Engineer: What surface does the binder cover on this DUF721 domain-containing protein from candidate division Zixibacteria?

Target: MPILSYYICIMAAKNLILKQRQTATPLGSLLDRILAGMGLSHNLGGWRAVVQWPDIVGERLAKISRAIRFADDTLLVSVPDAVWRQQLAMEVDAILEKIHARPGGKAVRKIHFVS

Starting 75-residue minibinder: MSESKKAKKEREEALEELEKAVDDFMKAFEKRMEKAKSIPDEDSREEFQKIMADNAIAFLVALEVELEKARKKKQ

Predicted structure:
């Protein structure tokens, strides 16, 4: 029941916000432990690339592209302009290197550029 | 662990906004869990729940990023 597990994790995150004076571990470390216990660490690593796409490619490229979702081992990225889509496809290895340098980023093995 | 009054106020406001965002997300997620029960086609229900799961983990990652920003302002 993965959606219930995510709901429980969100409740745990709320409790950490409410207890900001209690210092145990950062939320990211808690998320890693909870999602790993539920077999979902792969999804966490991939979705970090979705959320942090502007930091990965820089603001200029983030203005002409948007990471949409992560599924299986593939990051889906919308690039409406065909010329930019072809240009980004030529840079996929460099982008993957940046993603792989981030925690859990090796979960992303492919990038699929769509309109 | 000293911090300026301005930095402390900004951190408190950010945490308050994040708490509200979590509350709003939980309410919306609960409604979608109830809606999923009313979808009769199994394939359609599974796709709806997959979208829900994607939204939830995306929200958790975004929350992670924002909380880390607030923690760093805590100097």
């Amino acid at each position: 029941m993965p959606i219930l597990s995510y709901y429980i994790c969100i409740m745990a995150a709320k409790n950490l916000i409410l207890k900001q004076r209690q210092t145990a571990t950062p939320l990211g470390s808690l998320l890693d432990r909870i999602l790993a216990g539920m077999g979902l660490s792969h999804n966490l690593g991939g979705w970090r690339a979705v959320v942090q796409w502007p930091d990965i490619v820089g603001e200029r490229l983030a203005k002409i592209s948007r990471a949409i979702r992560f599924a299986d081992d593939t990051l889906l990225v919308s690039v409406p302009d065909a010329v930019w889509r072809q240009q980004l496809a030529m840079e996929v290895d460099a982008i993957l290197e940046k993603i792989h340098a981030r925690p859990g980023g090796k979960a992303v093995r492919k990038i699929h550029f769509v309109s | 662990m000293s911090e300026s009054k301005k930095a402390k106020k900004e951190r408190e406001e950010a945490l308050e906004e994040l708490e509200k965002a979590v509350d709003d997300f939980m309410k919306a997620f609960e409604k979608r869990m109830e809606k999923a029960k009313s979808i009769p086609d199994e394939d359609s229900r599974e796709e709806f729940q997959k979208i829900m799961a994607d939204n939830a983990i995306a929200f958790l990652v975004a929350l992670e990023v924002e909380l880390e920003k607030a923690r760093k302002k805590k100097q």

Analyst: Two binder helices cover a mostly helical, largely hydrophobic surface. The first runs along target Ile3, Tyr7, Ile10 and Lys14; the second meets Tyr6, Leu31, Trp47 and Arg48. All structures and binding changes here are computed, with no measurement to confirm them.

Engineer: Quick sanity check on the first step, p.Val65Leu/p.Arg71Gln: gain, loss, or wash?

Analyst: A large predicted gain, making this the reference, our best so far. On the second helix, Val65 only grazes target Gln52, whereas leucine reaches Arg48, Val51 and Gln52. Gln71 rests on target Pro26, where arginine has no steady partner. Either mutation could contribute.

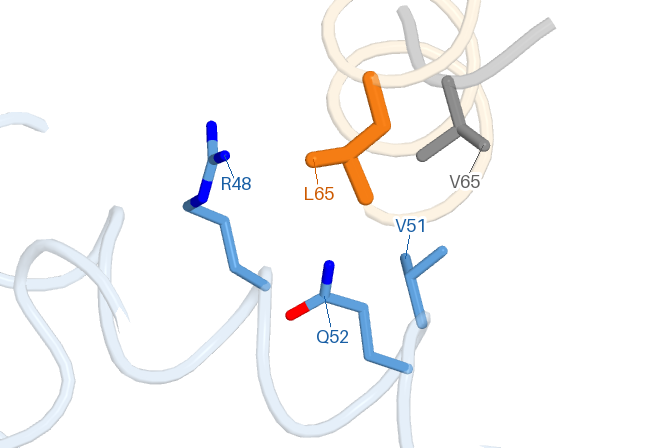
Binder p.Val65Leu beside target Arg48, Val51 and Gln52, with the old side chain gray, the new orange and target residues blue. Each close-up shows one of several predicted models, with close polar atoms joined by dashes; the text follows the consensus of the predictions, so the two can differ.

Engineer: Is binding enhanced by p.Glu19Leu/p.Leu65Glu/p.Glu68Lys?

Analyst: No, predicted binding is greatly diminished. First-helix Leu19 adds target Ile17 but forfeits a salt bridge to Arg21. Glu65 trades leucine's packing for a hydrogen bond to target Gln52, and Lys68 loses glutamate's salt bridge to target Arg48. Their effects cannot be separated here.

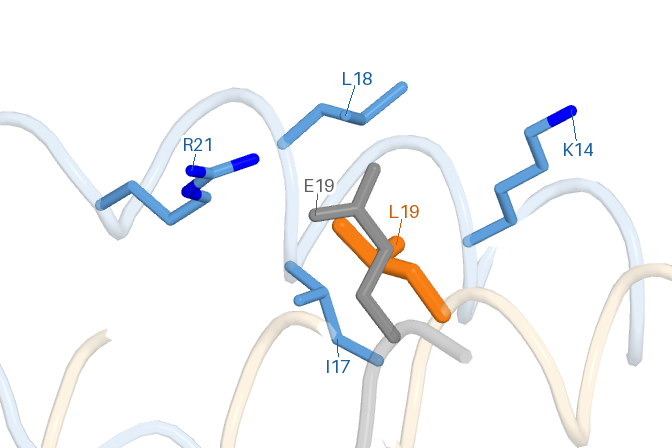
Binder p.Glu19Leu near target Ile17, Leu18 and Arg21.

Engineer: Verdict on p.Lys50Arg?

Analyst: Neutral in the prediction, so the reference stays. Either side chain puts a positive charge on the second helix near target Arg69, probably leaving any repulsion intact.

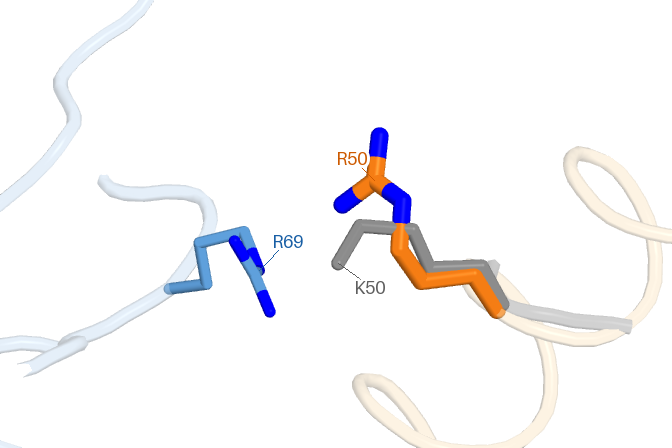
Binder p.Lys50Arg beside target Arg69.

Engineer: Is p.Phe29Met/p.Lys50Arg/p.Ile57Met a stronger binder than the reference?

Analyst: Yes, it is predicted stronger and becomes the reference. First-helix Met29 keeps target Ile3 and Tyr7 and adds Tyr6. Second-helix Met57 keeps target Tyr6, Leu40 and Trp47 and adds Asn43 and Leu44. Binder Arg11 also gains a hydrogen bond to the target's Arg21 backbone. Since Arg50 alone is neutral, the flexible methionines plausibly help by fitting an uneven surface.

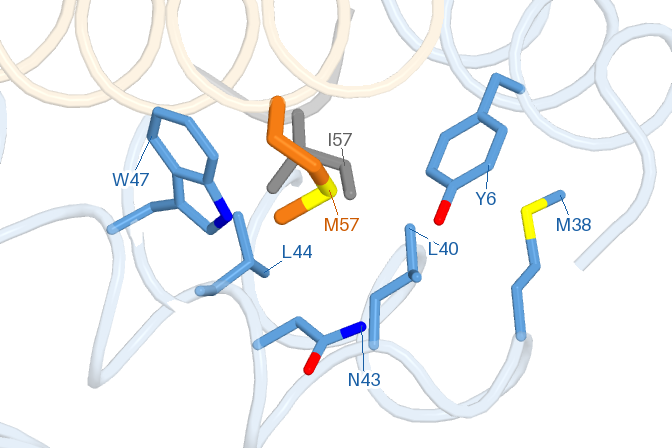
Binder p.Ile57Met among target Tyr6, Leu40, Asn43, Leu44 and Trp47.

Engineer: Describe the change in predicted affinity from p.Arg11Phe/p.Val61Glu/p.Leu63Ile.

Analyst: It falls steeply, and no reliable complex emerges. Phenylalanine cannot make Arg11's hydrogen bond, and Leu63 normally touches target Leu31. Glu61 may bury a charge where valine meets target Leu44, Trp47, Arg48 and Val51.

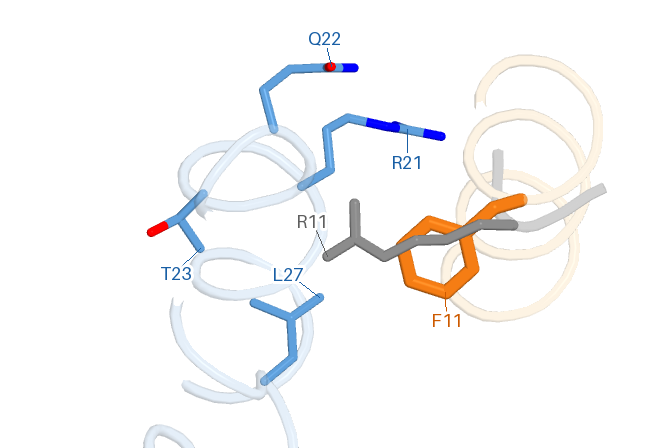
Binder p.Arg11Phe, overlaid on the earlier pose, near target Arg21 and Thr23.

Engineer: Judge p.Met26Thr/p.Met29Val/p.Ala53Thr: does binding drop, climb or hold?

Analyst: Predicted binding drops, and the binder shifts. Met26 spans target Tyr7, Ile10, Met11 and Lys14; threonine retains only Ile10. Val29 loses target Ile3 and Tyr7. Thr53 hydrogen-bonds to the target's Tyr6 backbone, but that apparently cannot offset the shorter first-helix side chains.

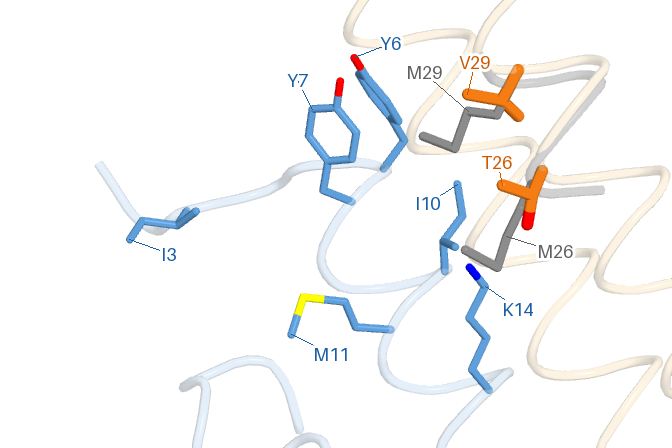
Binder p.Met26Thr/p.Met29Val near target Ile3, Tyr6, Tyr7 and Ile10.

Engineer: Gain, loss, or wash for p.Phe25Leu/p.Met29Trp?

Analyst: A large predicted loss. Leu25 no longer holds target Ile10 as phenylalanine does. Trp29 touches target Tyr6 and Ile10 but gives up Ile3 and Tyr7, suggesting that bulk cannot replace methionine's fit.

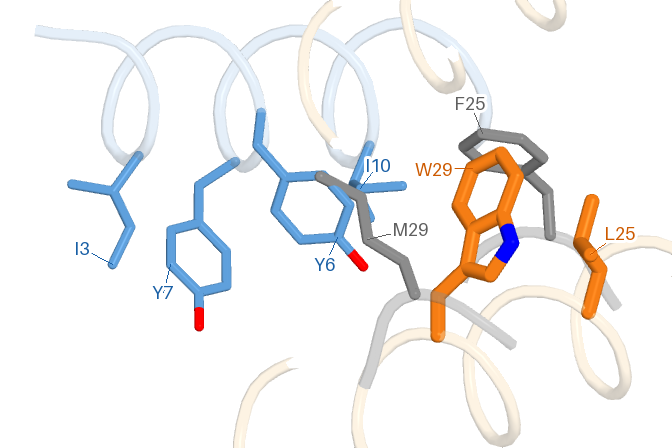
Binder p.Phe25Leu/p.Met29Trp beside target Ile3, Tyr6, Tyr7 and Ile10.

Engineer: Does p.Leu15Lys/p.Met26Glu/p.Ala58Ile enhance binding?

Analyst: No, predicted binding is diminished, with a shifted pose. Lys15 abandons target Arg21 and Leu27. Glu26 forms a salt bridge with target Lys14 but loses Tyr7 and Met11, while Ile58 meets target Trp47 just as alanine does. The added charges probably suit these hydrophobic spots poorly.

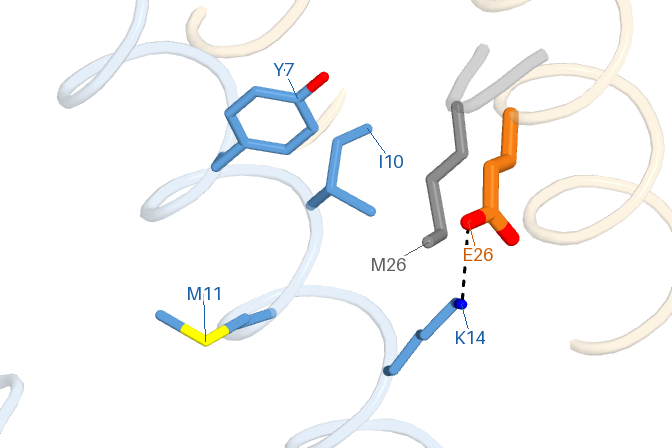
Binder p.Met26Glu near target Tyr7, Ile10, Met11 and Lys14.

Engineer: Your verdict on p.Met26Val/p.Met33Leu?

Analyst: Strongly detrimental, by prediction. Leu33 preserves methionine's contacts with target Ile3 and Tyr7, but Val26 loses target Ile10 and Lys14. Reduced reach is a plausible cause, though neither mutation is isolated.

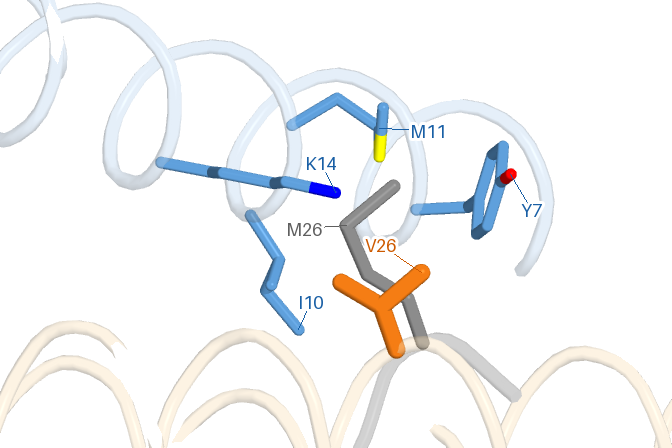
Binder p.Met26Val beside target Tyr7, Ile10, Met11 and Lys14.

Engineer: Is p.Met57Phe stronger than the reference?

Analyst: No, it is predicted far weaker. Phenylalanine touches the same target residues, so its own contacts don't explain this. Elsewhere, binder Arg11 loses its hydrogen bond, and binder Leu15 and Leu60 lose target Leu27 and Leu35, respectively. Perhaps the rigid ring disturbs how the helices sit.

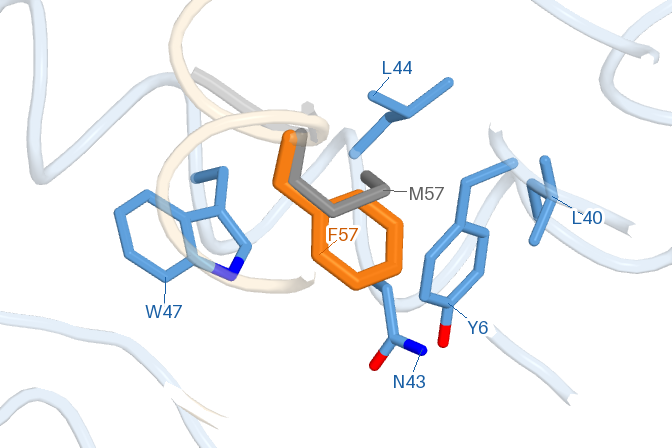
Binder p.Met57Phe among target Tyr6, Leu40, Asn43, Leu44 and Trp47.

Engineer: How does predicted affinity change with p.Glu19Trp/p.Met33Phe?

Analyst: It falls sharply. Trp19 exchanges target Leu18 and Arg21 for Leu16, Ile17, Gln20 and Leu27, and Phe33 adds target Tyr6. The binder moves, and its Arg11, Glu12 and Leu15 all release target Arg21. The larger rings may fit only by displacing the helix.

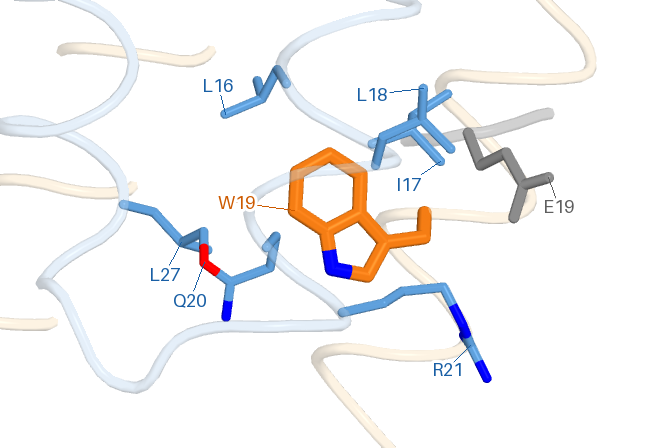
Binder p.Glu19Trp near target Leu16, Ile17, Gln20 and Leu27.

Engineer: Judge p.Arg11Phe/p.Met26Lys/p.Met29Phe: which way does binding go?

Analyst: Far down in the prediction, with another shift. Phe11 swaps the backbone hydrogen bond for packing around target Leu16, Gln20 and Leu27. Lys26 leaves its patch for target Met38, and Phe29 has no lasting partner. The new packing seems a poor exchange for the methionines' contacts.

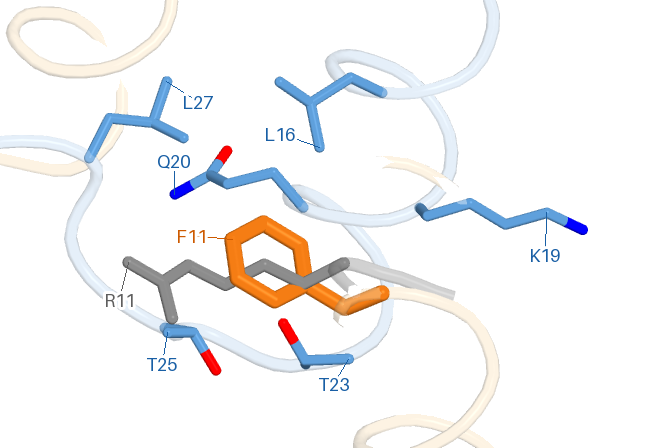
Binder p.Arg11Phe near target Leu16, Gln20 and Leu27, with the old binder overlaid on the new pose.

Engineer: Quick check on p.Leu15Lys/p.Leu63Ile/p.Leu67Phe: gain, loss, or wash?

Analyst: A large predicted loss, with no dependable pose to interpret. In the reference, these leucines cover target Ile17, Arg21, Leu27, Gly28 and Leu31. Altering charge, branching and size together may spoil that fit.

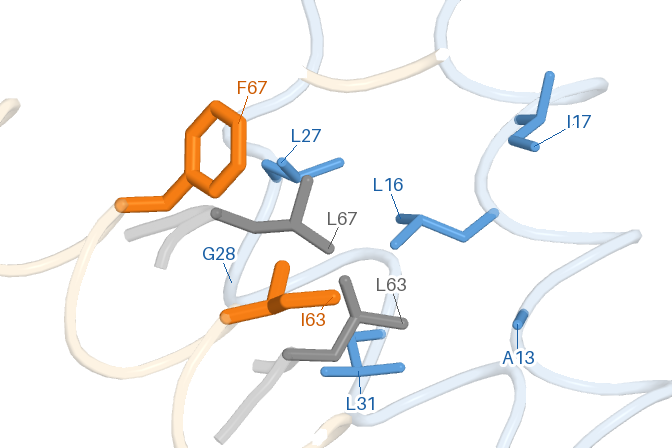
Binder p.Leu63Ile/p.Leu67Phe near target Ile17, Leu27, Gly28 and Leu31.

Engineer: Is binding enhanced by p.Asp54Phe?

Analyst: No, this single mutation greatly diminishes predicted binding and leaves the pose uncertain. Second-helix Asp54 lies against target Trp47 and forms a salt bridge with Arg69. Phenylalanine removes the charge and adds bulk; either could matter.

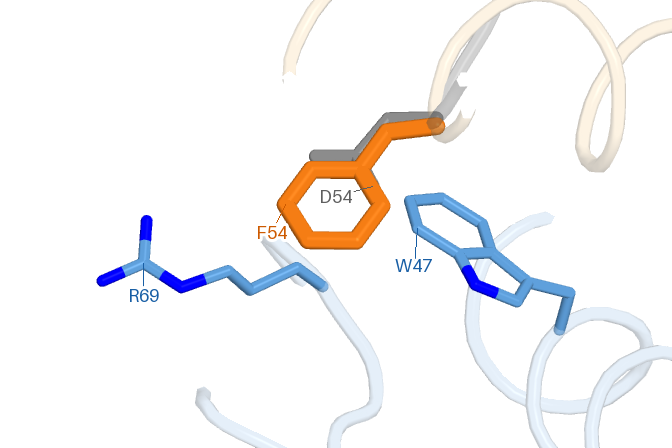
Binder p.Asp54Phe beside target Trp47 and Arg69.

Engineer: Verdict on p.Arg11Phe/p.Asp23Glu/p.Met57Asn?

Analyst: Predicted to be highly detrimental, with no trustworthy pose. Glu23 keeps the charge that pairs with target Lys14, but Phe11 lacks arginine's hydrogen-bond donors, and short, polar Asn57 probably suits methionine's largely hydrophobic pocket poorly.

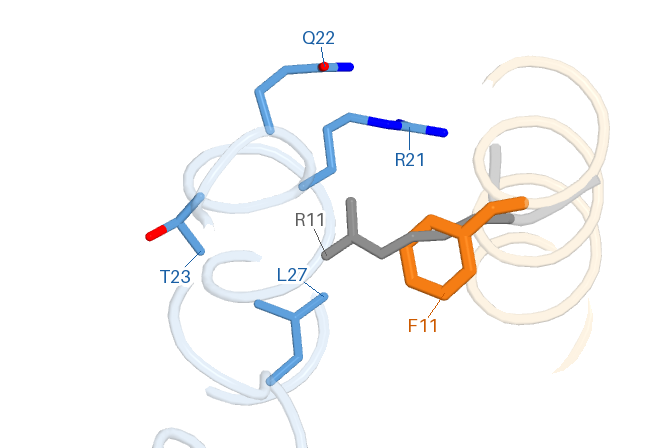
Binder p.Arg11Phe, superimposed on the earlier pose, near target Arg21 and Thr23.

Engineer: Does p.Arg11Val/p.Ala53Glu/p.Ala58Glu bind more strongly than the reference?

Analyst: No, much more weakly in the model. Val11 loses steady contact. Glu53 only brushes target Tyr6, where alanine packs, and Glu58 sits against target Trp47. Shedding water to approach these aromatic rings is likely costly for glutamate.

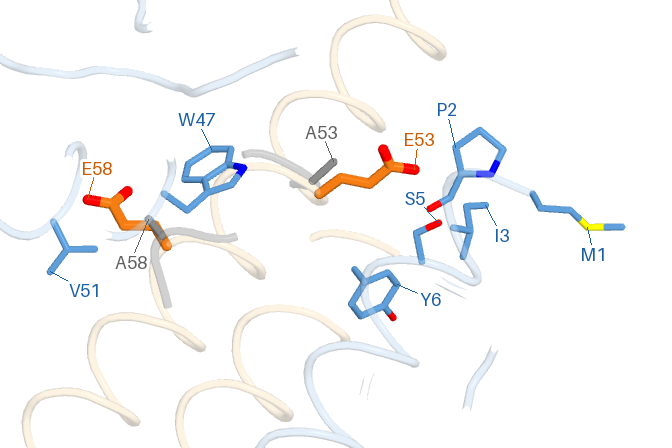
Binder p.Ala53Glu/p.Ala58Glu near target Tyr6 and Trp47.

Engineer: Describe predicted affinity after p.Arg11Met/p.Arg50Ile/p.Leu67Phe.

Analyst: It falls a long way. Phe67 adds target Leu31 to Ile17, Leu27 and Gly28. Ile50 removes the like charge near target Arg69 but scarcely reaches it, and Met11 loses the backbone hydrogen bond. Binder Glu12 also loses its salt bridge to target Arg21, though binder Glu16 gains one. The contacts single out no cause.

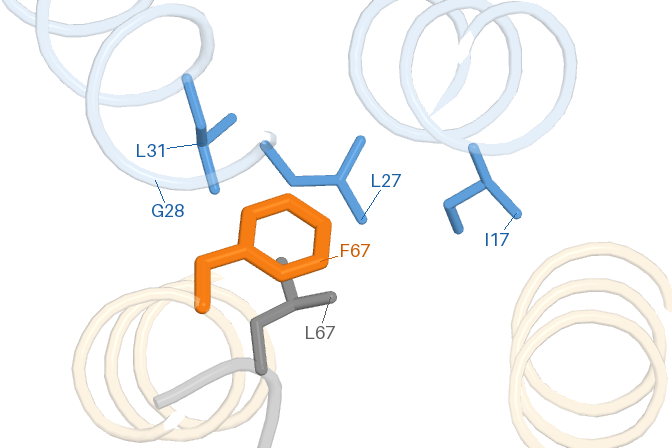
Binder p.Leu67Phe beside target Ile17, Leu27, Gly28 and Leu31.

Engineer: Judge p.Glu19Arg/p.Leu63Ala: does binding drop, climb or hold?

Analyst: Predicted binding drops heavily, and the pose is unresolved. Arg19 could repel target Arg21, glutamate's salt-bridge partner, while Ala63 may leave a gap against target Leu31.

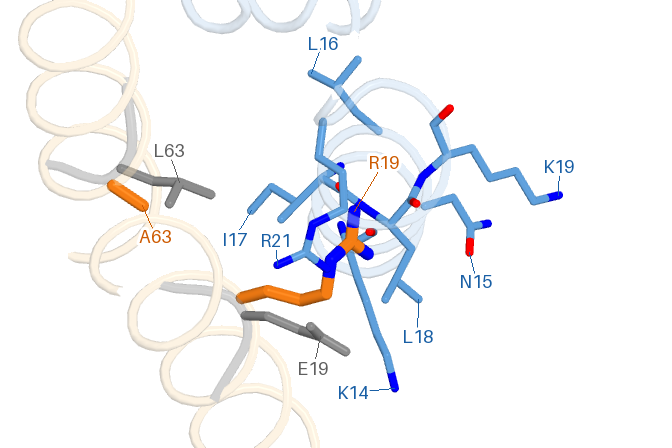
Binder p.Glu19Arg/p.Leu63Ala, overlaid on the earlier pose, with target Lys14, Leu18 and Arg21.

Engineer: Quick sanity check on p.Glu19Leu: gain, loss, or wash?

Analyst: A predicted gain, and the new reference. Leucine keeps target Leu18 and adds Ile17. Its position loses the salt bridge to target Arg21, but binder Glu16 forms one, so a moderate hydrophobic side chain appears affordable. This suggests the second step's loss comes from Glu65 or Lys68, although the background differs.

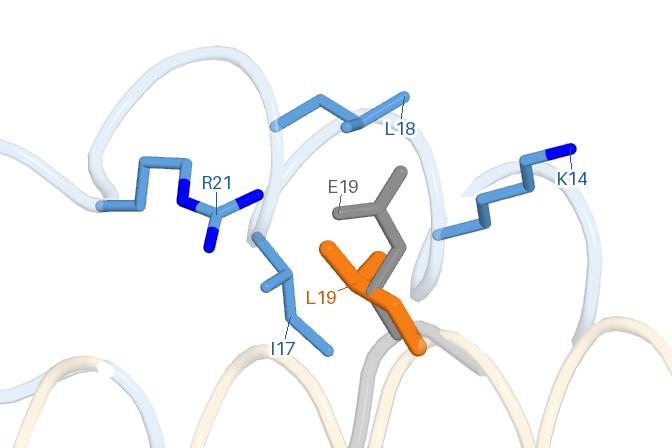
Binder p.Glu19Leu alongside target Lys14, Ile17, Leu18 and Arg21.

Engineer: Which design is best overall?

Analyst: That one, carrying p.Glu19Leu/p.Phe29Met/p.Lys50Arg/p.Ile57Met/p.Val65Leu/p.Arg71Gln. Its modelled interface is confident, and its predicted binding far exceeds the start's.

Final sequence: MSESKKAKKEREEALEELLKAVDDFMKAMEKRMEKAKSIPDEDSREEFQRIMADNAMAFLVALELELEKAQKKKQ

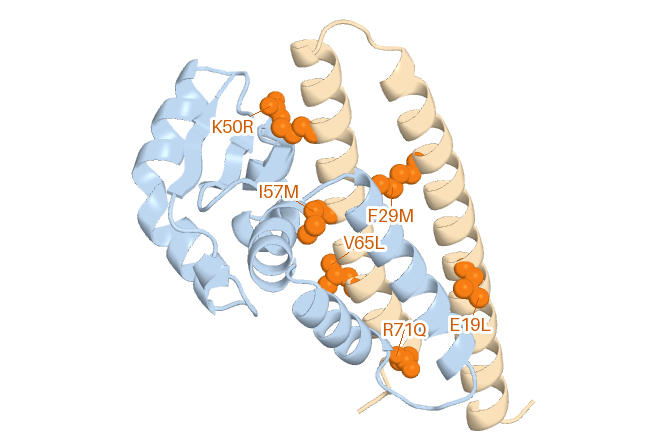
The final complex, with the target pale blue, the binder pale orange and side chains differing from the start as orange spheres.

Engineer: What does this target want from a binder?

Analyst: The predictions favor long, flexible hydrophobic side chains at the center: binder Met26, Met29 and Met33 against the target helix bearing Ile3, Tyr7 and Ile10, and Met57 between target Tyr6 and Trp47. Around them, they favor binder Phe25, Val61, leucines at 15, 19, 63, 65 and 67, and small alanines at 53 and 58.

At the edges, they favor binder Arg11 and Gln71 hydrogen-bonding to the target's loop backbone, and acids facing its positive charges: Glu12 and Glu16 at target Arg21, Asp23 at Lys14, Asp54 at Arg69 and Glu64 at Arg48.

They disfavor phenylalanine at binder 54 or 57 most directly. From combined mutations, they also argue against shortening the central methionines, putting charges on hydrophobic patches, replacing Arg11, or adding large rings merely to touch more of the target.